# Tuning a nanobody against a DUF2188 protein

The target is a DUF2188 domain-containing protein from Actinomycetes.

Target sequence: MRGDIETYFEDGRWKNRVEGNDQASSTHLNKEEASADGREMAIVHAVDHITRNRDGTISEHDVYPRGRDPHTGGGVTRAHRR

Starting nanobody, numbered sequentially along the chain: QVQLQESGGGLVQAGGSLRLSCAVSGSISSINIIDWYRQAPGKQRELVASLNRYGSTSYADSVKGRFTITRDNAKNTVYLQMNSLKPEDTAVYYCHAISEGPDWWLPEKEYWGQGTQVTVSS

The two are predicted to dock like this:
Amino acid sequence: MRGDIETYFEDGRWKNRVEGNDQASSTHLNKEEASADGREMAIVHAVDHITRNRDGTISEHDVYPRGRDPHTGGGVTRAHRR
Amino acid sequence: QVQLQESGGGLVQAGGSLRLSCAVSGSISSINIIDWYRQAPGKQRELVASLNRYGSTSYADSVKGRFTITRDNAKNTVYLQMNSLKPEDTAVYYCHAISEGPDWWLPEKEYWGQGTQVTVSS
């Protein structure tokens, strides 16, 4: 099952995984690269992208609706990403 | 599948230079990161240098300014240029690669070379 993309820090490196998986799907040299890659995957697959701080707290949460473009008045994406 | 073969190790005097090579074969296009690790006798293996597919690099503090990781795409080879070598740099050096799976939801994979010995004499 494919779920939301999580960008997180583990074992000295920034990584992406599908939420609920134990193993990373990708590893990166820094947070910025990991988060950008995770966002691209989330956009392509129309799932949420969650970026976490080193302590596990959420630093960003971007929403991408599956199969539908959000509207500014009715959508929750762009306005909630900031 | 990715295969890594290190070469270029040897004996060198302190202050000298050495260039290690890591020949990469197999599913090269799937590689996200190539690393150099080293392990001295009785010590844990430590990350020395990293290079991602976009050309960004990272180095351990102990080697910054002395070591440079580079890639020659025509030869599918990654290099570690080691300058101003110290006896403390004596170790087996390992090439390591991380590749993405065929789909974004599949786990990444890690590959290790067999290592090349670097010995720095005073």
């Amino acid at each position: 099952m494919r779920g939301d993309i999580e960008t997180y820090f583990e074992d000295g490196r920034w990584k992406n995984r599908v939420e609920g998986n134990d193993q990373a799907s990708s590893t990166h040299l820094n947070k910025e690269e990991a988060s950008a890659d995770g966002r691209e995957m989330a956009i392509v697959h129309a799932v949420d992208h969650i970026t976490r701080n080193r302590d596990g707290t959420i630093s960003e949460h971007d929403v991408y609706p599956r199969g539908r473009d959000p509207h500014t008045g009715g959508g929750v994406t762009r306005a909630h990403r900031r | 599948q990715v295969q890594l073969q290190e070469s270029g190790g040897g004996l060198v005097q302190a202050g000298g230079s050495l260039r290690l090579s890591c020949a990469v074969s197999g599913s090269i296009s799937s590689i996200n990161i190539i690393d150099w690790y080293r392990q001295a006798p009785g010590k844990q293996r430590e990350l020395v240098a990293s290079l991602n597919r976009y050309g960004s690099t990272s180095y351990a503090d102990s080697v910054k300014g002395r070591f440079t990781i580079t890639r020659d795409n025509a030869k599918n080879t990654v290099y570690l240029q080691m300058n101003s070598l110290k006896p403390e740099d004596t170790a087996v050096y390992y090439c390591h690669a991380i590749s993405e799976g065929p789909d974004w939801w599949l786990p990444e994979k890690e590959y290790w070379g067999q290592g090349t010995q670097v010995t720095v004499s005073s």

Every structure and outcome here comes from computer prediction, with nothing measured at the bench.

## The CDR3 loop and the CDR1 patch

The first variant changes the nanobody's Ser56 to Thr in CDR2 and Trp104 to Tyr in CDR3, and the modelled interaction gets stronger. Trp104 lay against the target's Ile5 and Met41. Tyrosine keeps these, adds Arg2, Val18 and His45, and hydrogen bonds to the Gly3 backbone, suggesting that a ring with a polar tip suits this mostly hydrophobic pocket. Thr56, one methyl larger than serine, settles against the target's Leu29. Either mutation could be responsible, and both carry forward into the parent, the design that subsequent variants build on.

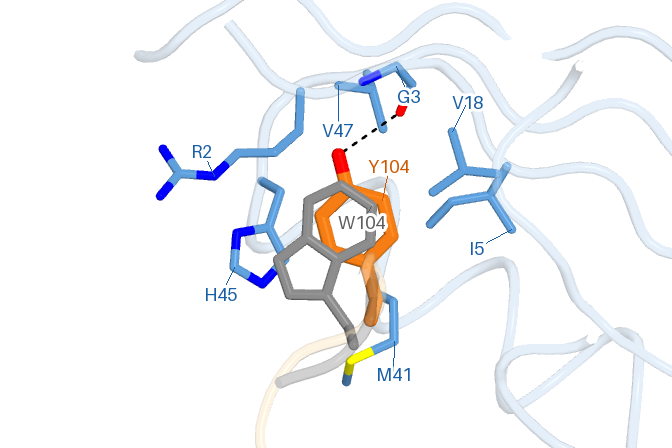
Trp104 to Tyr, with the old side chain gray, the new one orange and target residues, including Gly3, Ile5 and Met41, blue. Only one of the repeated predictions is pictured each time, with dashes for its possible hydrogen bonds; some don't hold up in repeat predictions, and the text doesn't count them.

With Ile33 to Tyr in CDR1 and Leu106 to Met in CDR3, the modelled interaction becomes far weaker. Ile33 touched the target's Arg13, Thr27, His28 and Leu29, while tyrosine holds only Thr27 and the nanobody shifts position. The ring may be too bulky here. Met106 loses leucine's glancing contact with the target's Ser25. The parent stays.

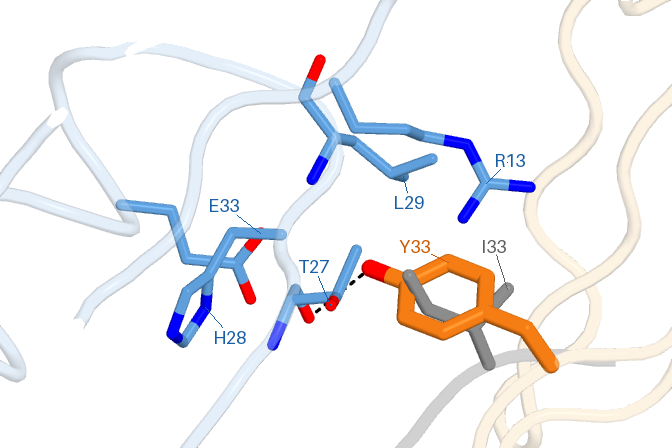
Ile33 to Tyr beside the target's Arg13, Thr27, His28 and Leu29.

Changing Asp35 to Trp in CDR1 and Glu108 to Ser in CDR3 greatly weakens the modelled interaction. No reliable bound arrangement emerges, so only the old contacts offer clues. Asp35 formed a salt bridge with the target's Arg13, which tryptophan cannot replace. Glu108 ran along target residues Ala24 to Thr27 and hydrogen bonded to Thr27, probably beyond serine's reach.

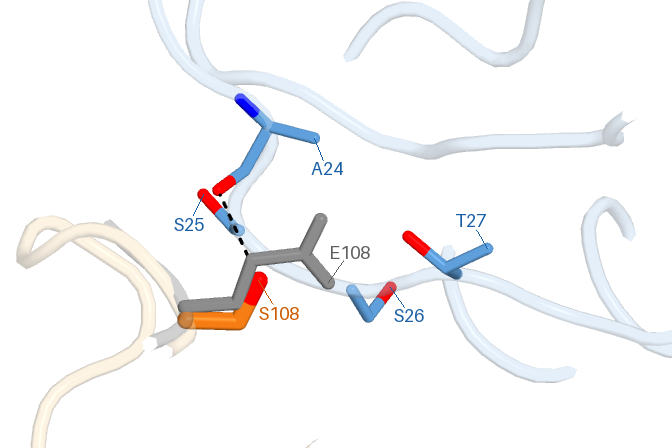
Glu108 to Ser along the target's Ala24, Ser25, Ser26 and Thr27.

Ser50 to Trp in CDR2, paired with Trp105 to Thr in CDR3, also gives a much weaker modelled interaction. Again the binding position is uncertain. Ser50 hydrogen bonded to the target's Arg13 and touched Leu29, where a large ring may not fit, and threonine offers little of the surface that Trp105 laid against the target's Arg2.

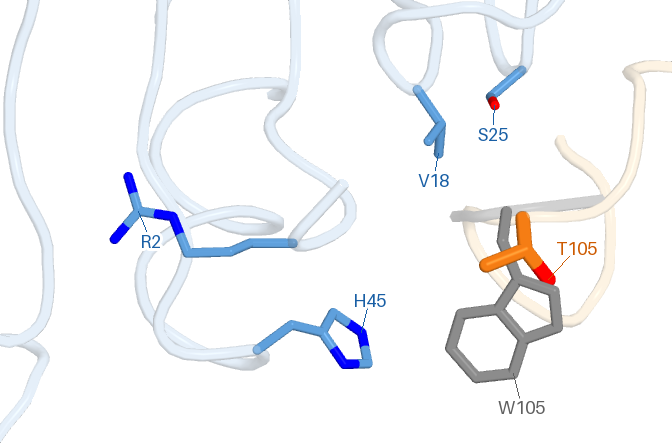
Trp105 to Thr near the target's Arg2, Val18 and His45.

## The pocket around Ile5 and Met41

Next come Tyr54 to Trp in CDR2 and Tyr104 to Val, and the modelled interaction weakens. Valine keeps the backbone hydrogen bond to the target's Ser25, but of the pocket residues it reaches only Met41, presumably because it is so short. Trp54 merely grazes the target's Glu33, against which Tyr54 rested.

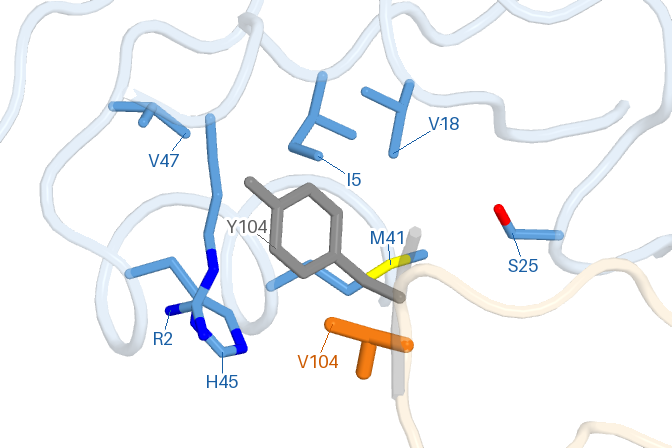
Tyr104 to Val among the target's Ile5, Val18, Ser25 and Met41.

Returning Tyr104 to Trp while changing Trp105 to Asp yields a weaker modelled interaction. Trp104 meets the target's Ile5, Val18 and His45 but lacks the hydrogen bonds to Gly3 and Ser25. Asp105 trades contact with the target's Arg2 for a backbone hydrogen bond to Asn21. Ring size alone seems insufficient at 104, though the aspartate may share the blame.

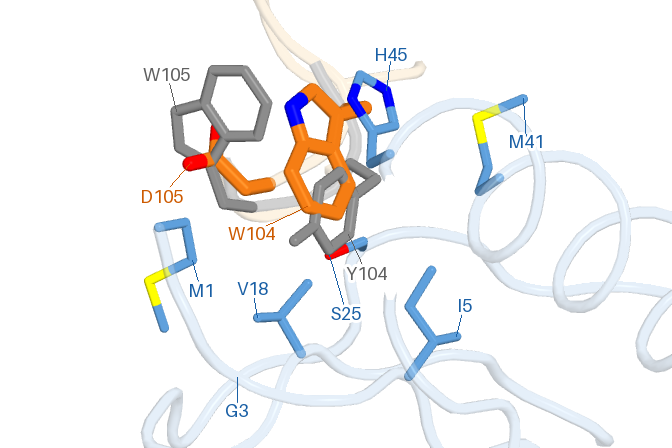
Tyr104 to Trp and Trp105 to Asp, with the target's Gly3, Ile5, Val18 and His45.

## The stretch from Ala24 to Leu29

Ser58 to Asn in CDR2, together with Glu108 to Gln, strengthens the modelled interaction. Ser58 had no lasting partner, whereas asparagine's longer amide side chain can reach the target's Leu29 backbone for a hydrogen bond. Gln108 preserves all of glutamate's contacts from Ala24 to Thr27 on the target, so a negative charge appears unnecessary there. The new bond is the visible gain, but neither mutation is tested alone. This variant becomes the parent.

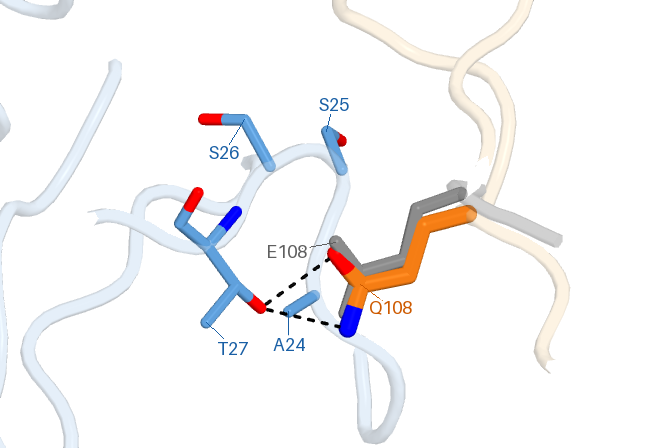
Glu108 to Gln against the target's Ala24, Ser25, Ser26 and Thr27.

When Trp105 goes to Asp and Gln108 to Val, the modelled interaction is far weaker. Valine keeps the backbone pairing with the target's Ala24, but its nonpolar side chain cannot hydrogen bond to Thr27. Asp105 leaves the target's Met1 and Arg2 for Val18 and Asn21, and the nanobody's Tyr104 loses its bond to Gly3.

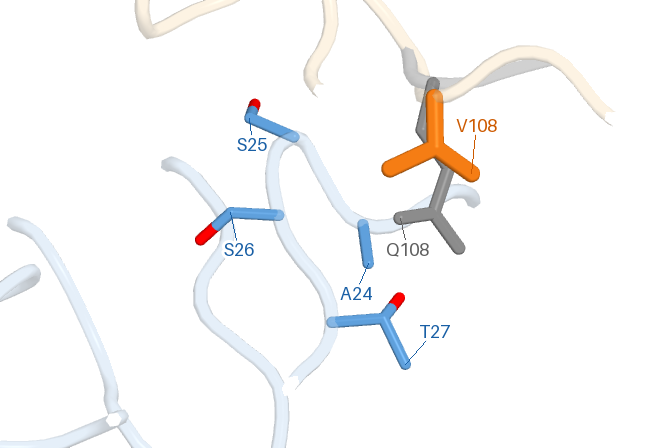
Gln108 to Val beside the target's Ala24 through Thr27.

Two CDR3 mutations, Ile98 to Ser and Trp105 to Ser, sharply weaken the modelled interaction. Ser98 only brushes the target's Thr27, which isoleucine covered. Ser105 gives up the target's Met1 and Arg2 for faint contacts with Val18, Asn21 and Ser25. Both remove hydrophobic bulk, a likely source of the loss.

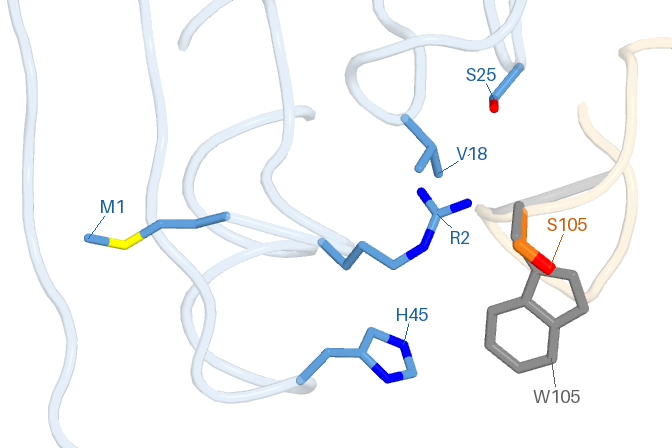
Trp105 to Ser near the target's Met1, Arg2, Val18 and Ser25.

## Arg13, the pocket and the surface between

The modelled interaction is weaker with Asp35 to Ser and Tyr104 to Lys. Ser35 still hydrogen bonds to the target's Arg13 but has no charge to pair with it. Lys104 forms a salt bridge with the target's Asp37 and retains Met41, abandoning the rest of the pocket. The new ion pair apparently cannot cover the combined losses.

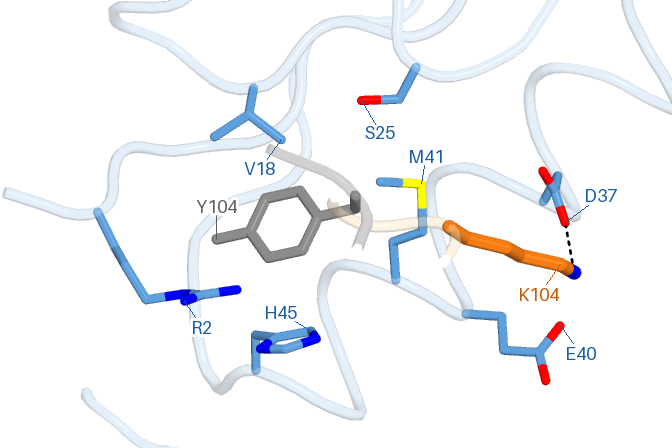
Tyr104 to Lys with the target's Val18, Asp37, Met41 and His45.

Ile33 to Ser plus Gln108 to His leaves the modelled interaction much weaker. The complex has no dependable geometry to inspect. Serine plausibly offers too little surface for the target's Thr27, His28 and Leu29, and histidine's rigid ring may be unable to place hydrogen bonds as glutamine does.

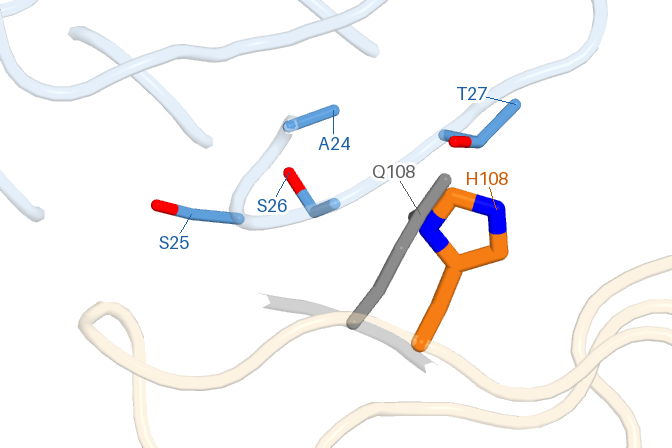
Gln108 to His along the target's Ala24 through Thr27.

Reverting Thr56 to Ser and changing Tyr104 to Ile weakens the modelled interaction. Ser56 loses threonine's hydrogen bond to the target's Glu33 and hardly reaches Leu29. Ile104 contacts the target's Ile5, Ser25 and Met41 but has no hydroxyl for Gly3. The nanobody's Trp105 picks up Val18 and His45, seemingly without making up the difference.

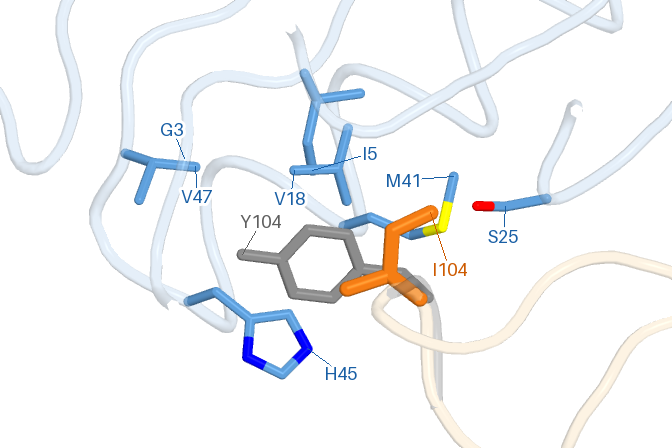
Tyr104 to Ile among the target's Gly3, Ile5, Ser25 and Met41.

Asp35 to Glu, with Asn52 to Phe in CDR2, makes the modelled interaction far weaker. The salt bridge to the target's Arg13 survives. Phe52 lies against the target's His28 and Leu29 but cannot make asparagine's hydrogen bond to Glu33. The nanobody's Ile33 and Ile98 also lose contacts, so the two larger side chains may be crowding the patch.

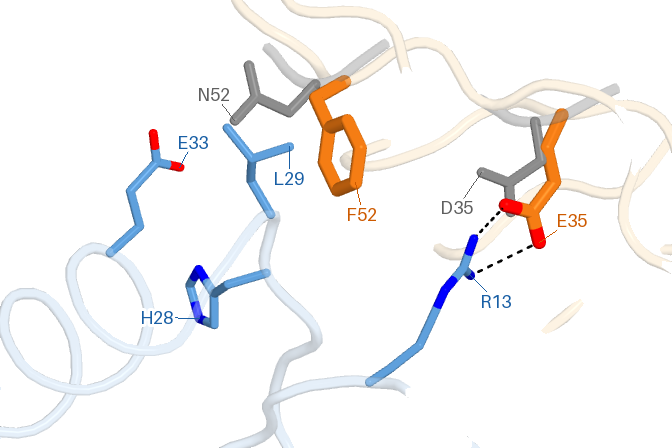
Asn52 to Phe and Asp35 to Glu, with the target's Arg13, His28, Leu29 and Glu33.

For Ile33 to Thr with Ile98 to Leu, the modelled interaction weakens greatly. Leu98 still covers the target's Thr27, but the smaller, more polar Thr33 only skims the surface that isoleucine held, making it the likelier cause. Farther away, the nanobody's Tyr104 loses Arg2 and Gly3.

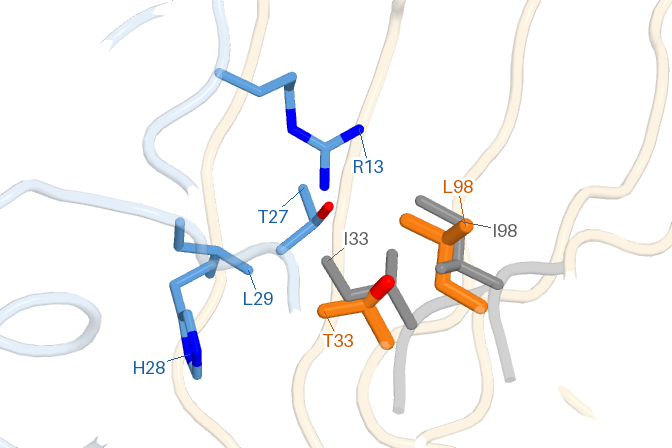
Ile33 to Thr and Ile98 to Leu beside the target's Thr27, His28 and Leu29.

Replacing both aromatics, Tyr104 to Leu and Trp105 to Met, produces a weaker modelled interaction. Leu104 keeps only the target's Met41 and the Ser25 backbone bond. Met105 moves from the target's Met1 and Arg2 to Ile5, Val18 and His45. The pocket is thus partly refilled, but without the Gly3 hydrogen bond, which suggests that hydrophobic filling is not enough.

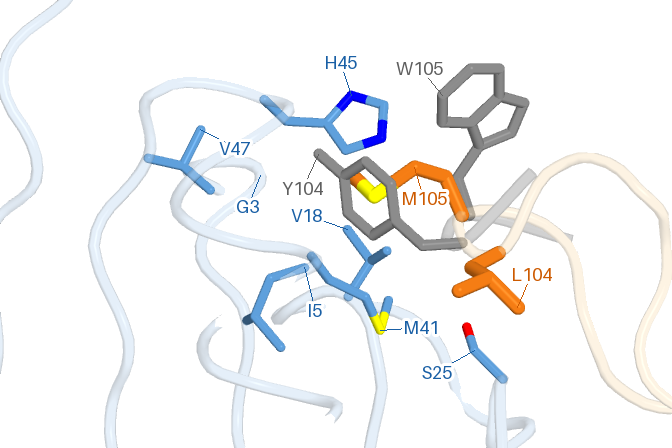
Tyr104 to Leu and Trp105 to Met among the target's Ile5, Val18, Met41 and His45.

## Around Thr27 and Leu29

With Asn58 to Gly and Gln108 to Val, the modelled interaction is much weaker. Glycine has no side chain to bond with the target's Leu29 backbone. Val108 touches only the target's Ser25, losing the bonds to Ala24 and Thr27. Both variants carrying this valine fare poorly, which points to its missing polar group, although each has a second mutation.

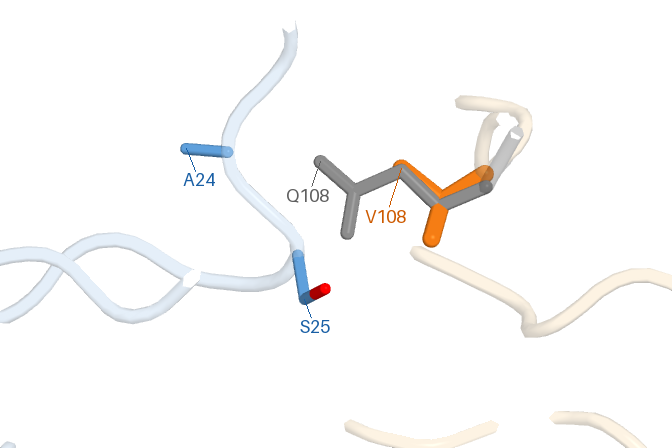
Gln108 to Val near the target's Ala24 and Ser25, with the parent superimposed on the variant's pose.

Ile33 to Leu and Leu106 to Thr make the modelled interaction stronger. Leu33, as large and hydrophobic as isoleucine, keeps the target's Thr27 and Leu29 but releases His28. Thr106 retains leucine's backbone hydrogen bond to the target's Ser25. The nanobody's framework residues Tyr37 and Leu47 engage Arg13 as Ser50 lets go, and Asn58 rests against Leu29, while Thr56 loses its bond to Glu33. These trades do not clearly explain the gain. Both mutations are kept.

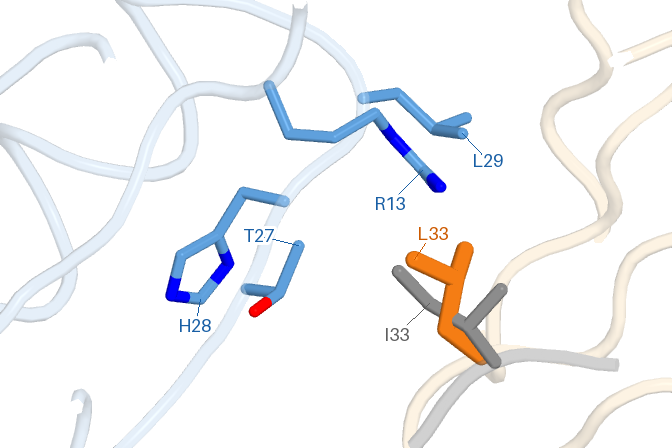
Ile33 to Leu beside the target's Arg13, Thr27, His28 and Leu29.

## The whole interface

That last variant is the best overall, with a confidently predicted interface and a modelled interaction far stronger than at the start. It carries Leu33, Thr56, Asn58, Tyr104, Thr106 and Gln108.

Final nanobody: QVQLQESGGGLVQAGGSLRLSCAVSGSISSINLIDWYRQAPGKQRELVASLNRYGTTNYADSVKGRFTITRDNAKNTVYLQMNSLKPEDTAVYYCHAISEGPDYWTPQKEYWGQGTQVTVSS

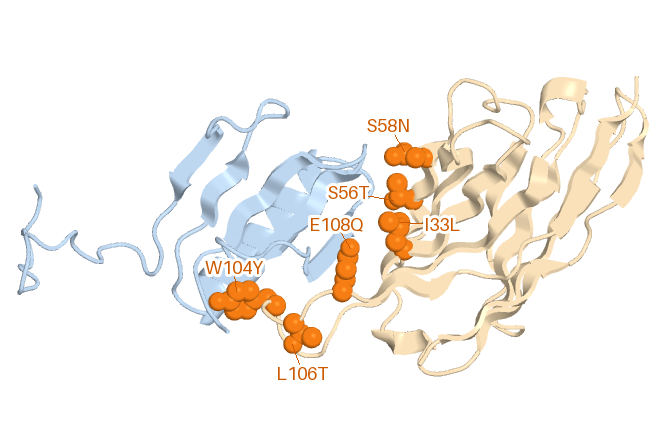
The final complex, with the target pale blue, the nanobody pale orange and side chains that differ from the start as orange spheres.

Because the mutations come in pairs, the preferences at single positions are inferences. In CDR3, the predictions favor tyrosine at 104, filling the target's Ile5, Val18, Met41 and His45 pocket and bonding to Gly3, with tryptophan at 105 over Met1 and Arg2. Position 108 suits a long polar side chain, glutamine or glutamate, that follows the target from Ala24 and hydrogen bonds to Thr27.

Around the target's Thr27 and Leu29, the predictions favor a medium aliphatic residue at nanobody position 33, isoleucine at 98, and compact polar residues in CDR2: Asn52, Thr56 and Asn58. The target's Arg13 is best met by the nanobody's Asp35.

They disfavor bulky rings at nanobody positions 33, 35, 50 and 52, small polar residues at 33, 98 and 105, aliphatic residues or lysine at 104, and serine, valine or histidine at 108.